Client: What surface does this minibinder cover on the UPF0102 protein NSCAC_1430 from Candidatus Nitrosacidococcus tergens?

Target: MNKNMNKGIQAEQLACDYLLAYGLSLIQRNYRCPYGEIDLIMEDRDSLIFIEVRYRTHNSFGSALESITTIKQHKIITTAQHYLHKMERIDKPCRFDAIGITPKQGGNSRIIWLVNAFQLN

Starting binder: SLSKVEALKKYAIRRLVDNPGAGEEVLSTIKKYAGSESDYREAYDYFERVREAVEREEAAEAAEQ

Predicted structure:
């Protein structure tokens, strides 16, 4: 691993590998538009899954996932809608997941995958 | 400012992720402080998703041991 790679990039790769191991397929990383950014876009058979990846230091694991603000949620939702229109997939089922990653003793990472972390309004 | 149901959701994830055995405590709090049936249902559904996420992580941890 390149030791100059920032923790956010390392966390995104770990989340991607974790979700691939659970059978999801990667469509795209770091989708950006004027309204925001989505870390991972993946697919589970018949659904598109938009994933926010959060990395947190070792002091409290819960805060990483709890820290997705309403403003951030709206940005992610708006960006996902932009993606769906651009790719002509507006009728495809979709959901929004969150991955929280924290280091733990022994060098491994604790990974929490929250399915349906937030929803369209 | 935070709605009651959003506050219960934040409580549930904060408490459960750091304390996987606190499920009954969290559910009891949701039952006590949900202000309506719809708030209770929404908070309960969120609690179940968080519990499932934590159980998934615990199962992976146990398999690693």
């Amino acid at each position: 691993m390149n030791k100059n790679m920032n923790k956010g990039i390392q966390a995104e790769q770990l989340a991607c590998d974790y979700l691939l191991a659970y059978g999801l397929s990667l469509i795209q990383r770091n989708y950006r538009c004027p309204y925001g950014e989505i870390d991972l876009i993946m697919e589970d058979r018949d659904s598109l899954i938009f994933i926010e990846v959060r990395y947190r230091t070792h002091n409290s694991f819960g805060s990483a996932l709890e820290s997705i603000t309403t403003i951030k949620q709206h940005k992610i939702i708006t960006t996902a809608q932009h993606y769906l229109h651009k790719m002509e997939r507006i009728d495809k089922p979709c959901r929004f997941d969150a991955i929280g990653i924290t280091p733990k003793q022994g060098g491994n990472s604790r990974i929490i995958w929250l399915v349906n972390a937030f929803q369209l309004n | 400012s935070l709605s009651k149901v959003e506050a219960l959701k934040k409580y549930a994830i904060r408490r459960l992720v750091d304390n996987p055995g606190a499920g009954e405590e969290v559910l009891s709090t949701i039952k006590k402080y949900a202000g309506s049936e719809s708030d209770y249902r929404e908070a309960y559904d969120y609690f179940e998703r968080v519990r499932e996420a934590v159980e998934r992580e615990e199962a992976a941890e146990a398999a690693e041991q």

Consultant: Its first helix lies against a helical patch and loop carrying the target's Phe61, Leu65 and Glu66. Its third helix covers a strand bearing the target's Arg110, Ile112, Trp113 and Leu114, and reaches Tyr22. All structures and binding outcomes here are computed predictions, with no measurement behind them.

Client: The first round combines K10R, A12G, D18A and R49K. How does it compare with the parent sequence, meaning the best design so far?

Consultant: Binder Lys10 and Arg49 hydrogen-bond to the target backbone at Glu66 and Asn116, respectively. Binder Asp18 only grazes the target, and Ala12 has no lasting contact. The variant scores below the parent sequence. Its Arg10 forms a salt bridge with target Glu66 and its Lys49 keeps the backbone bond, while its Arg56 leaves target Tyr22. No single replacement can be blamed.

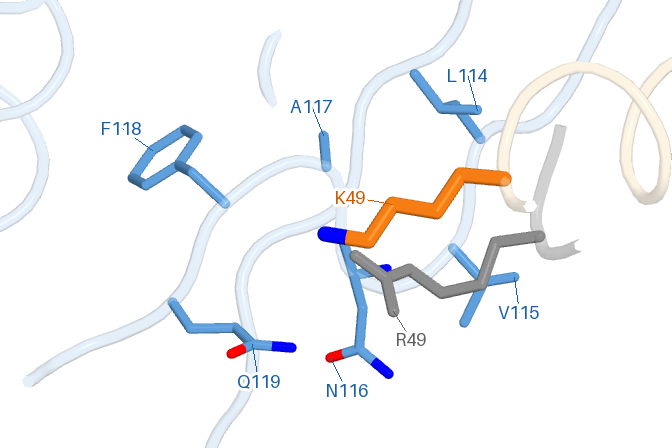
R49K is shown near target Asn116, with the old side chain gray, the new one orange and target residues blue. The close-ups each come from a single predicted structure, whose polar contacts are dashed; the text follows the consensus of the predictions, so the two can differ.

Client: What about V50P?

Consultant: Binder Val50 brushes target Leu114. The predicted effect is strongly negative. No reliable complex emerges, probably because proline lacks a backbone amide hydrogen and disrupts the third helix.

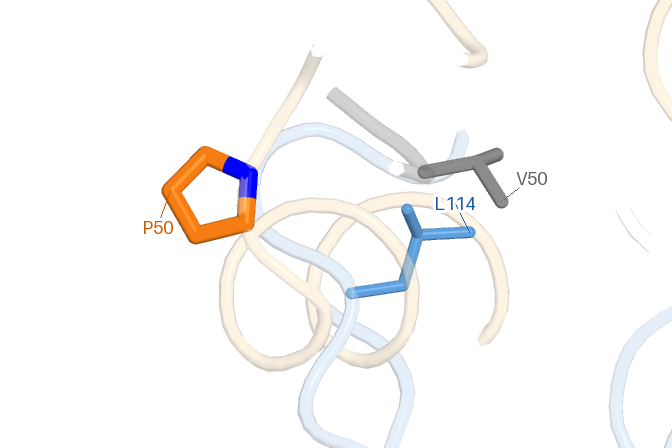
V50P is laid onto the parent's pose beside target Leu114.

Client: And A53T?

Consultant: Binder Ala53 rests against target Leu114. Threonine is far inferior by the score, and the binder's placement becomes uncertain. Its branched, polar side chain may fit poorly in a tight, nonpolar space.

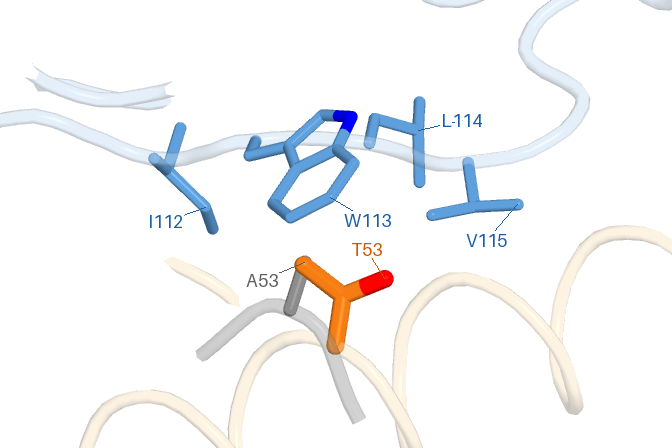
A53T appears with target Ile112, Trp113 and Leu114.

Client: How does A53M fare?

Consultant: It replaces the same alanine against target Leu114, and scores far below the parent sequence. Again there is no dependable pose. Since methionine is nonpolar and suits helices, lack of room is the likelier shared explanation.

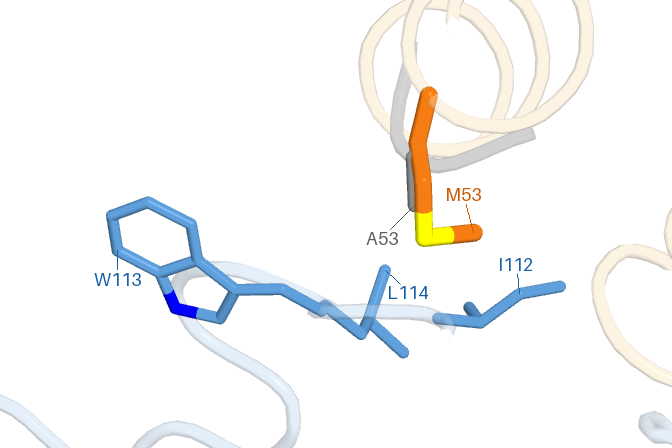
A53M is drawn beside target Ile112, Trp113 and Leu114.

Client: What does E57I do?

Consultant: Binder Glu57 lies against target Arg110 and Ile112, pairing its charge with the arginine. The replacement is predicted to impair binding. The pose is unresolved, but isoleucine plausibly offers that arginine too little, having neither a charge nor an aromatic face.

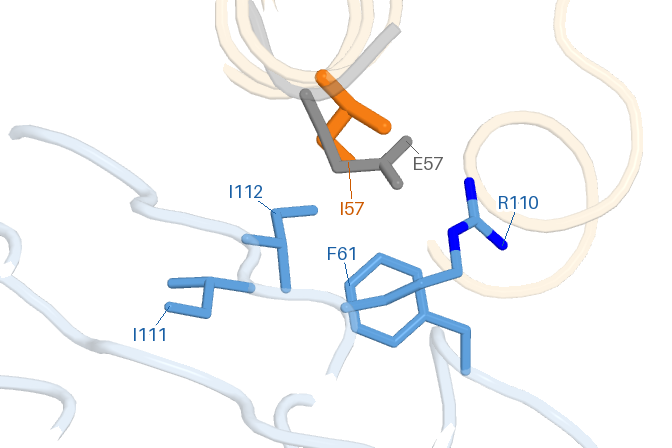
E57I is shown with target Phe61, Arg110 and Ile112.

Client: And R56A?

Consultant: Binder Arg56 leans on target Tyr22 and Trp113 and hydrogen-bonds to the tryptophan's backbone. Alanine is inferior by the score, with no trustworthy placement. A methyl group presumably cannot supply the reach or the hydrogen bond.

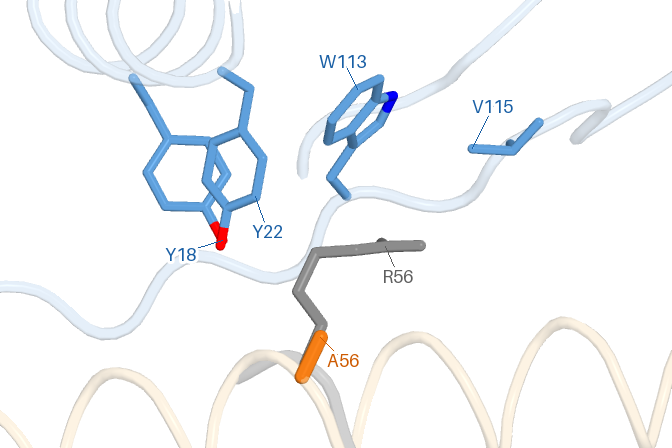
R56A appears near target Tyr22 and Trp113.

Client: What happens with K10M, P20E, R49K and E57D together?

Consultant: Binder Lys10 and Arg49 hold the target backbone, Glu57 pairs with target Arg110, and the binder's loop residue Pro20 skims that arginine. The predicted effect is negative. Without a credible pose, contacts cannot explain which replacement matters.

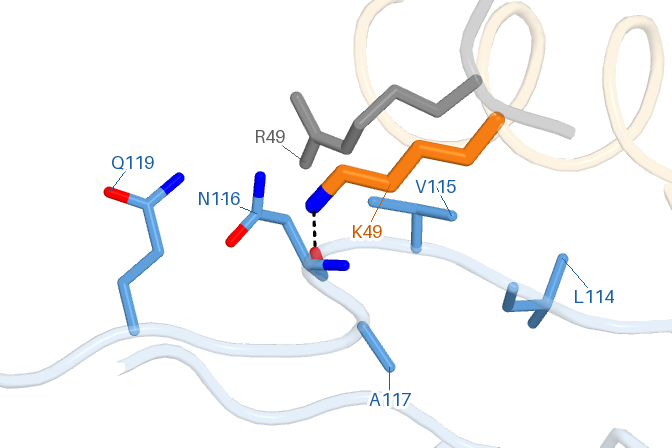
R49K is drawn with target Leu114, Asn116 and Gln119.

Client: How about K10N, Y33V, Y46F and E57Y?

Consultant: Binder Lys10 bonds to target Glu66, Tyr46 sits on target Leu114, and Glu57 meets target Arg110 and Ile112. Tyr33, in the binder's second helix, has no stable contact. This round scores above the parent sequence, so all four replacements carry forward.

Binder Asn10 now bonds to the backbone of target Ser67, Phe46 stays on target Leu114, and Tyr57 lies against target Phe61 and Arg110. An aromatic ring can suit both a phenylalanine and an arginine, which may offset the lost salt bridge, although the credit belongs to the whole set.

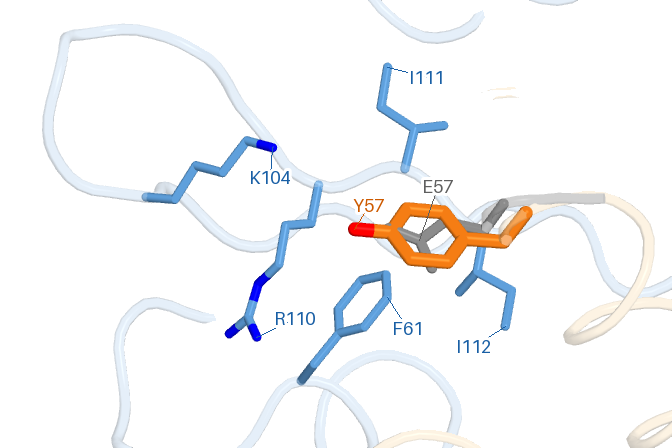
E57Y is shown among target Phe61, Arg110 and Ile112.

Client: From that parent sequence, what do I13V, D18A, A53E and Y57E do?

Consultant: Binder Ile13 touches target Gly62, Leu65 and Glu66, while Asp18 bonds to target Ser60 and the adjoining backbone. Binder Ala53 meets target Ile112 and Leu114, and Tyr57 has the partners just described. The combination is predicted to impair binding severely, and yields no convincing complex. A larger, charged residue at binder position 53 is a reasonable suspect, though it is not isolated.

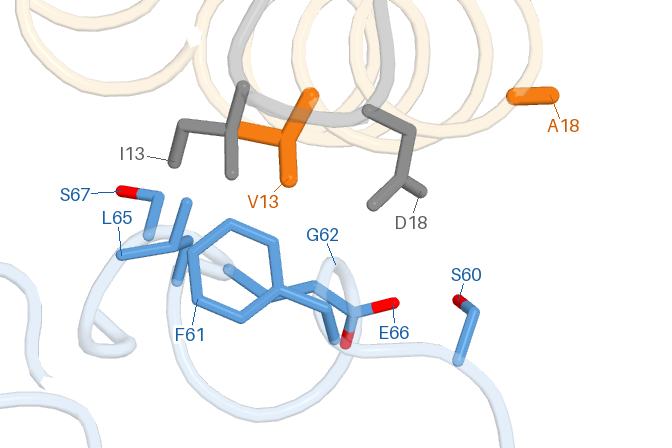
I13V and D18A appear beside target Ser60, Phe61, Gly62 and Leu65.

Client: And A60E?

Consultant: Binder Ala60 scarcely reaches target Tyr22. Glutamate is far superior by the score, and this becomes the parent sequence. It rests against target Tyr18 and Tyr22 and hydrogen-bonds to both. The longer side chain likely spans the gap, letting its carboxylate accept bonds from the tyrosine hydroxyls.

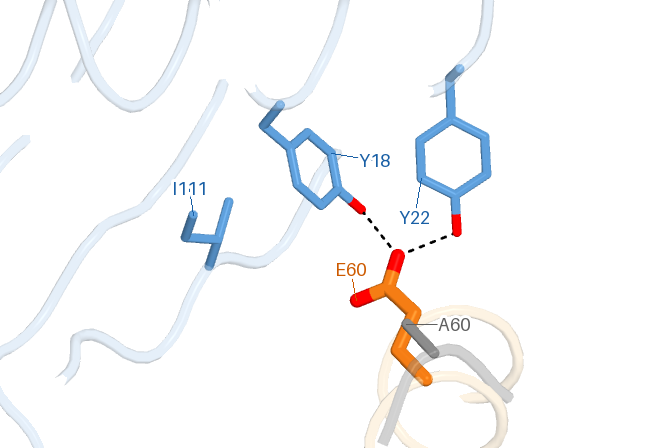
A60E is drawn with target Tyr18 and Tyr22.

Client: What does D18Y change?

Consultant: Binder Asp18 hydrogen-bonds to target Ser60 and the backbone of Phe61 and Gly62. The predicted effect is negative. The new ring contacts target Phe61 and Gly62, but keeps only the bond to Gly62. A compact carboxylate seems to suit these polar groups better than added bulk.

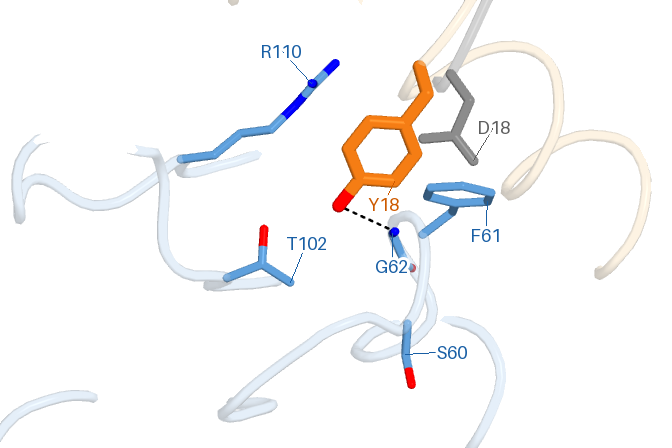
D18Y is shown near target Ser60, Phe61 and Gly62.

Client: How does a round with I13V, D18A, N19D and Y57E go?

Consultant: Binder Ile13, Asp18 and Tyr57 cover the patch around target Phe61 and Gly62, while binder Asn19, in a loop, makes no consistent contact. The variant scores below the parent sequence. Its Val13 retains only target Leu65, its Ala18 loses the hydrogen bonds, and its Glu57 regains the salt bridge to target Arg110. That bridge apparently cannot make up for the combined losses.

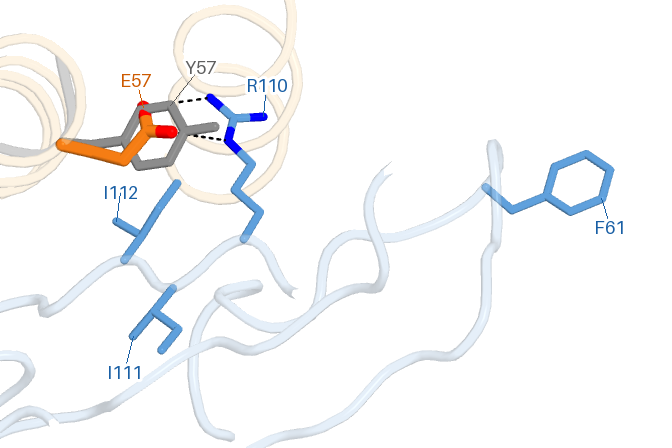
Y57E appears with target Phe61, Arg110 and Ile112.

Client: And V54I?

Consultant: Binder Val54 lightly touches target Ile112. Isoleucine is inferior by the score. It makes no lasting contact itself, while target Ile112 trades its contact with binder Ala53 for one with Tyr57. The extra bulk may disturb nearby packing, but the contacts give no clear explanation.

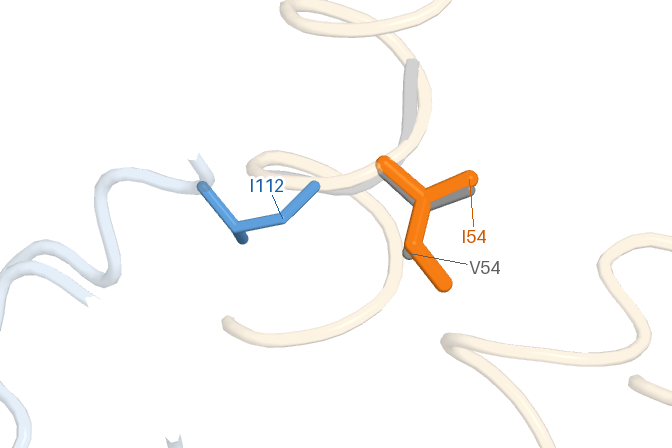
V54I is drawn beside target Ile112.

Client: What about N10K, R14S, Y57E and E60A?

Consultant: Binder Asn10 bonds to target Ser67, Arg14 pairs with target Glu66, Tyr57 meets target Phe61 and Arg110, and Glu60 holds target Tyr18 and Tyr22. This round scores far below the parent sequence. Binder Lys10 and Glu57 recover their original partners, but Ser14 loses the salt bridge and Ala60 the tyrosine bonds. Undoing A60E probably contributes, given its effect alone.

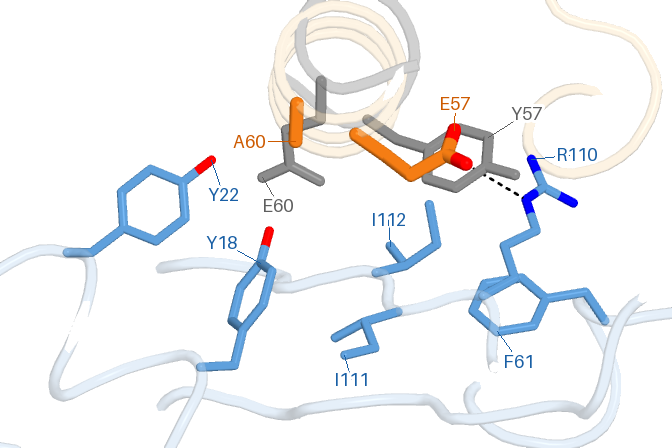
Y57E and E60A are shown with target Tyr18, Tyr22, Phe61 and Arg110.

Client: How does R56N fare?

Consultant: Binder Arg56 still spans target Tyr22 and Trp113, bonding to the latter's backbone. The predicted effect is sharply negative. Asparagine keeps no steady hold on the target. Together with the alanine result, this suggests that the position needs length, and that polarity alone is insufficient.

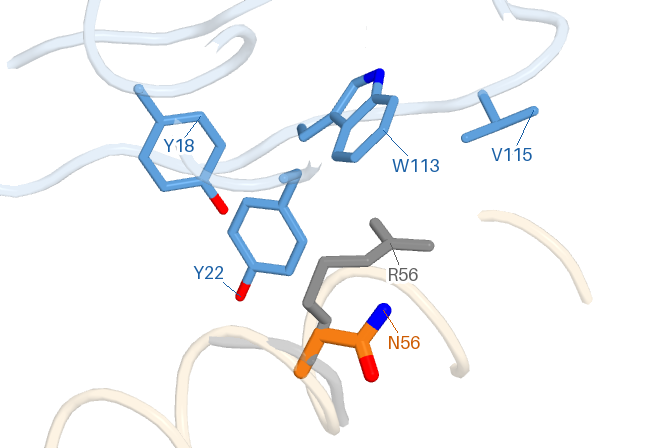
R56N appears beside target Tyr22 and Trp113.

Client: And I13F?

Consultant: Binder Ile13 nestles against target Gly62, Leu65 and Glu66. Phenylalanine is predicted to impair binding greatly. The binder shifts, and the ring instead meets target Arg54, Ala98, Ile99, Gly100 and Leu114. Binder Asn10 loses its bond to target Ser67, and binder Val17 leaves target Phe61 and Gly62. The ring is probably too large for the original fit, so its new contacts come at its neighbors' expense.

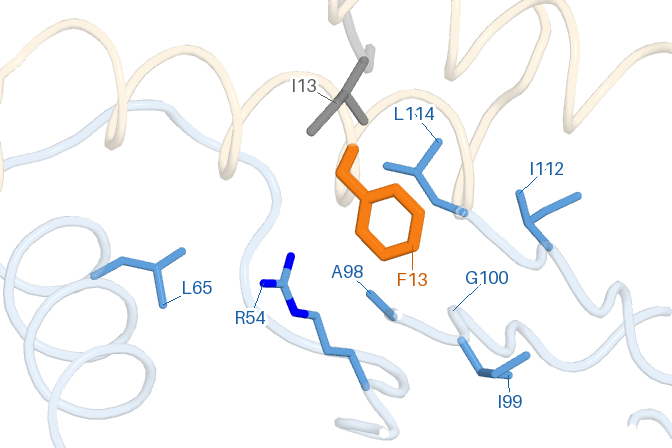
I13F is drawn with target Arg54, Leu65, Ala98, Ile99, Gly100 and Leu114.

Client: Which design comes out best overall?

Consultant: The one carrying K10N, Y33V, Y46F, E57Y and A60E. It scores far above the start, and its interface is predicted with confidence.

Final binder: SLSKVEALKNYAIRRLVDNPGAGEEVLSTIKKVAGSESDYREAYDFFERVREAVERYEAEEAAEQ

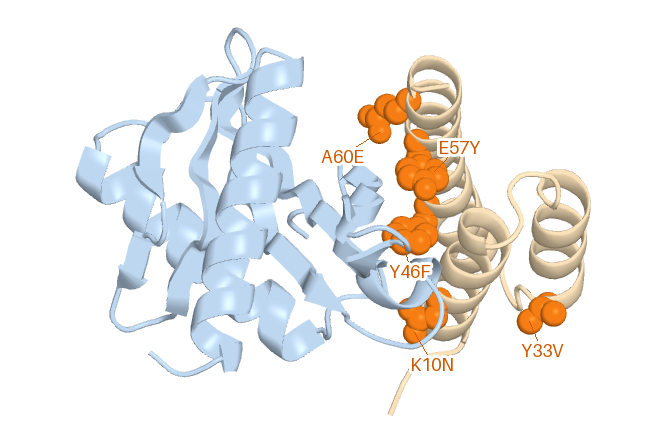
The final complex shows the target in pale blue and the binder in pale orange, with side chains that differ from the start as orange spheres.

Client: So what does this target want from a binder?

Consultant: On the binder's third helix, the predictions favor long polar side chains that reach the target's aromatic residues: Glu60 for target Tyr18 and Tyr22, and Arg56 for target Tyr22 and Trp113. They also favor a tiny Ala53 against target Ile112 and Leu114. On the first helix, they prefer a medium-sized aliphatic Ile13 against target Leu65, and a compact hydrogen-bond acceptor, Asp18, beside target Ser60.

Binder Asn10 at the target loop, and the aromatic Phe46 and Tyr57, have support only in combination. The model also places binder Val17 on target Phe61 and binder Arg49 on target Asn116, with salt bridges from binder Arg14 and Glu61 to target Glu66 and Lys104, though none of these is tested alone.

In the binder, the predictions argue against proline within the third helix, extra bulk at positions 13, 18, 53 or 54, isoleucine at 57, and short side chains at 56 or 60.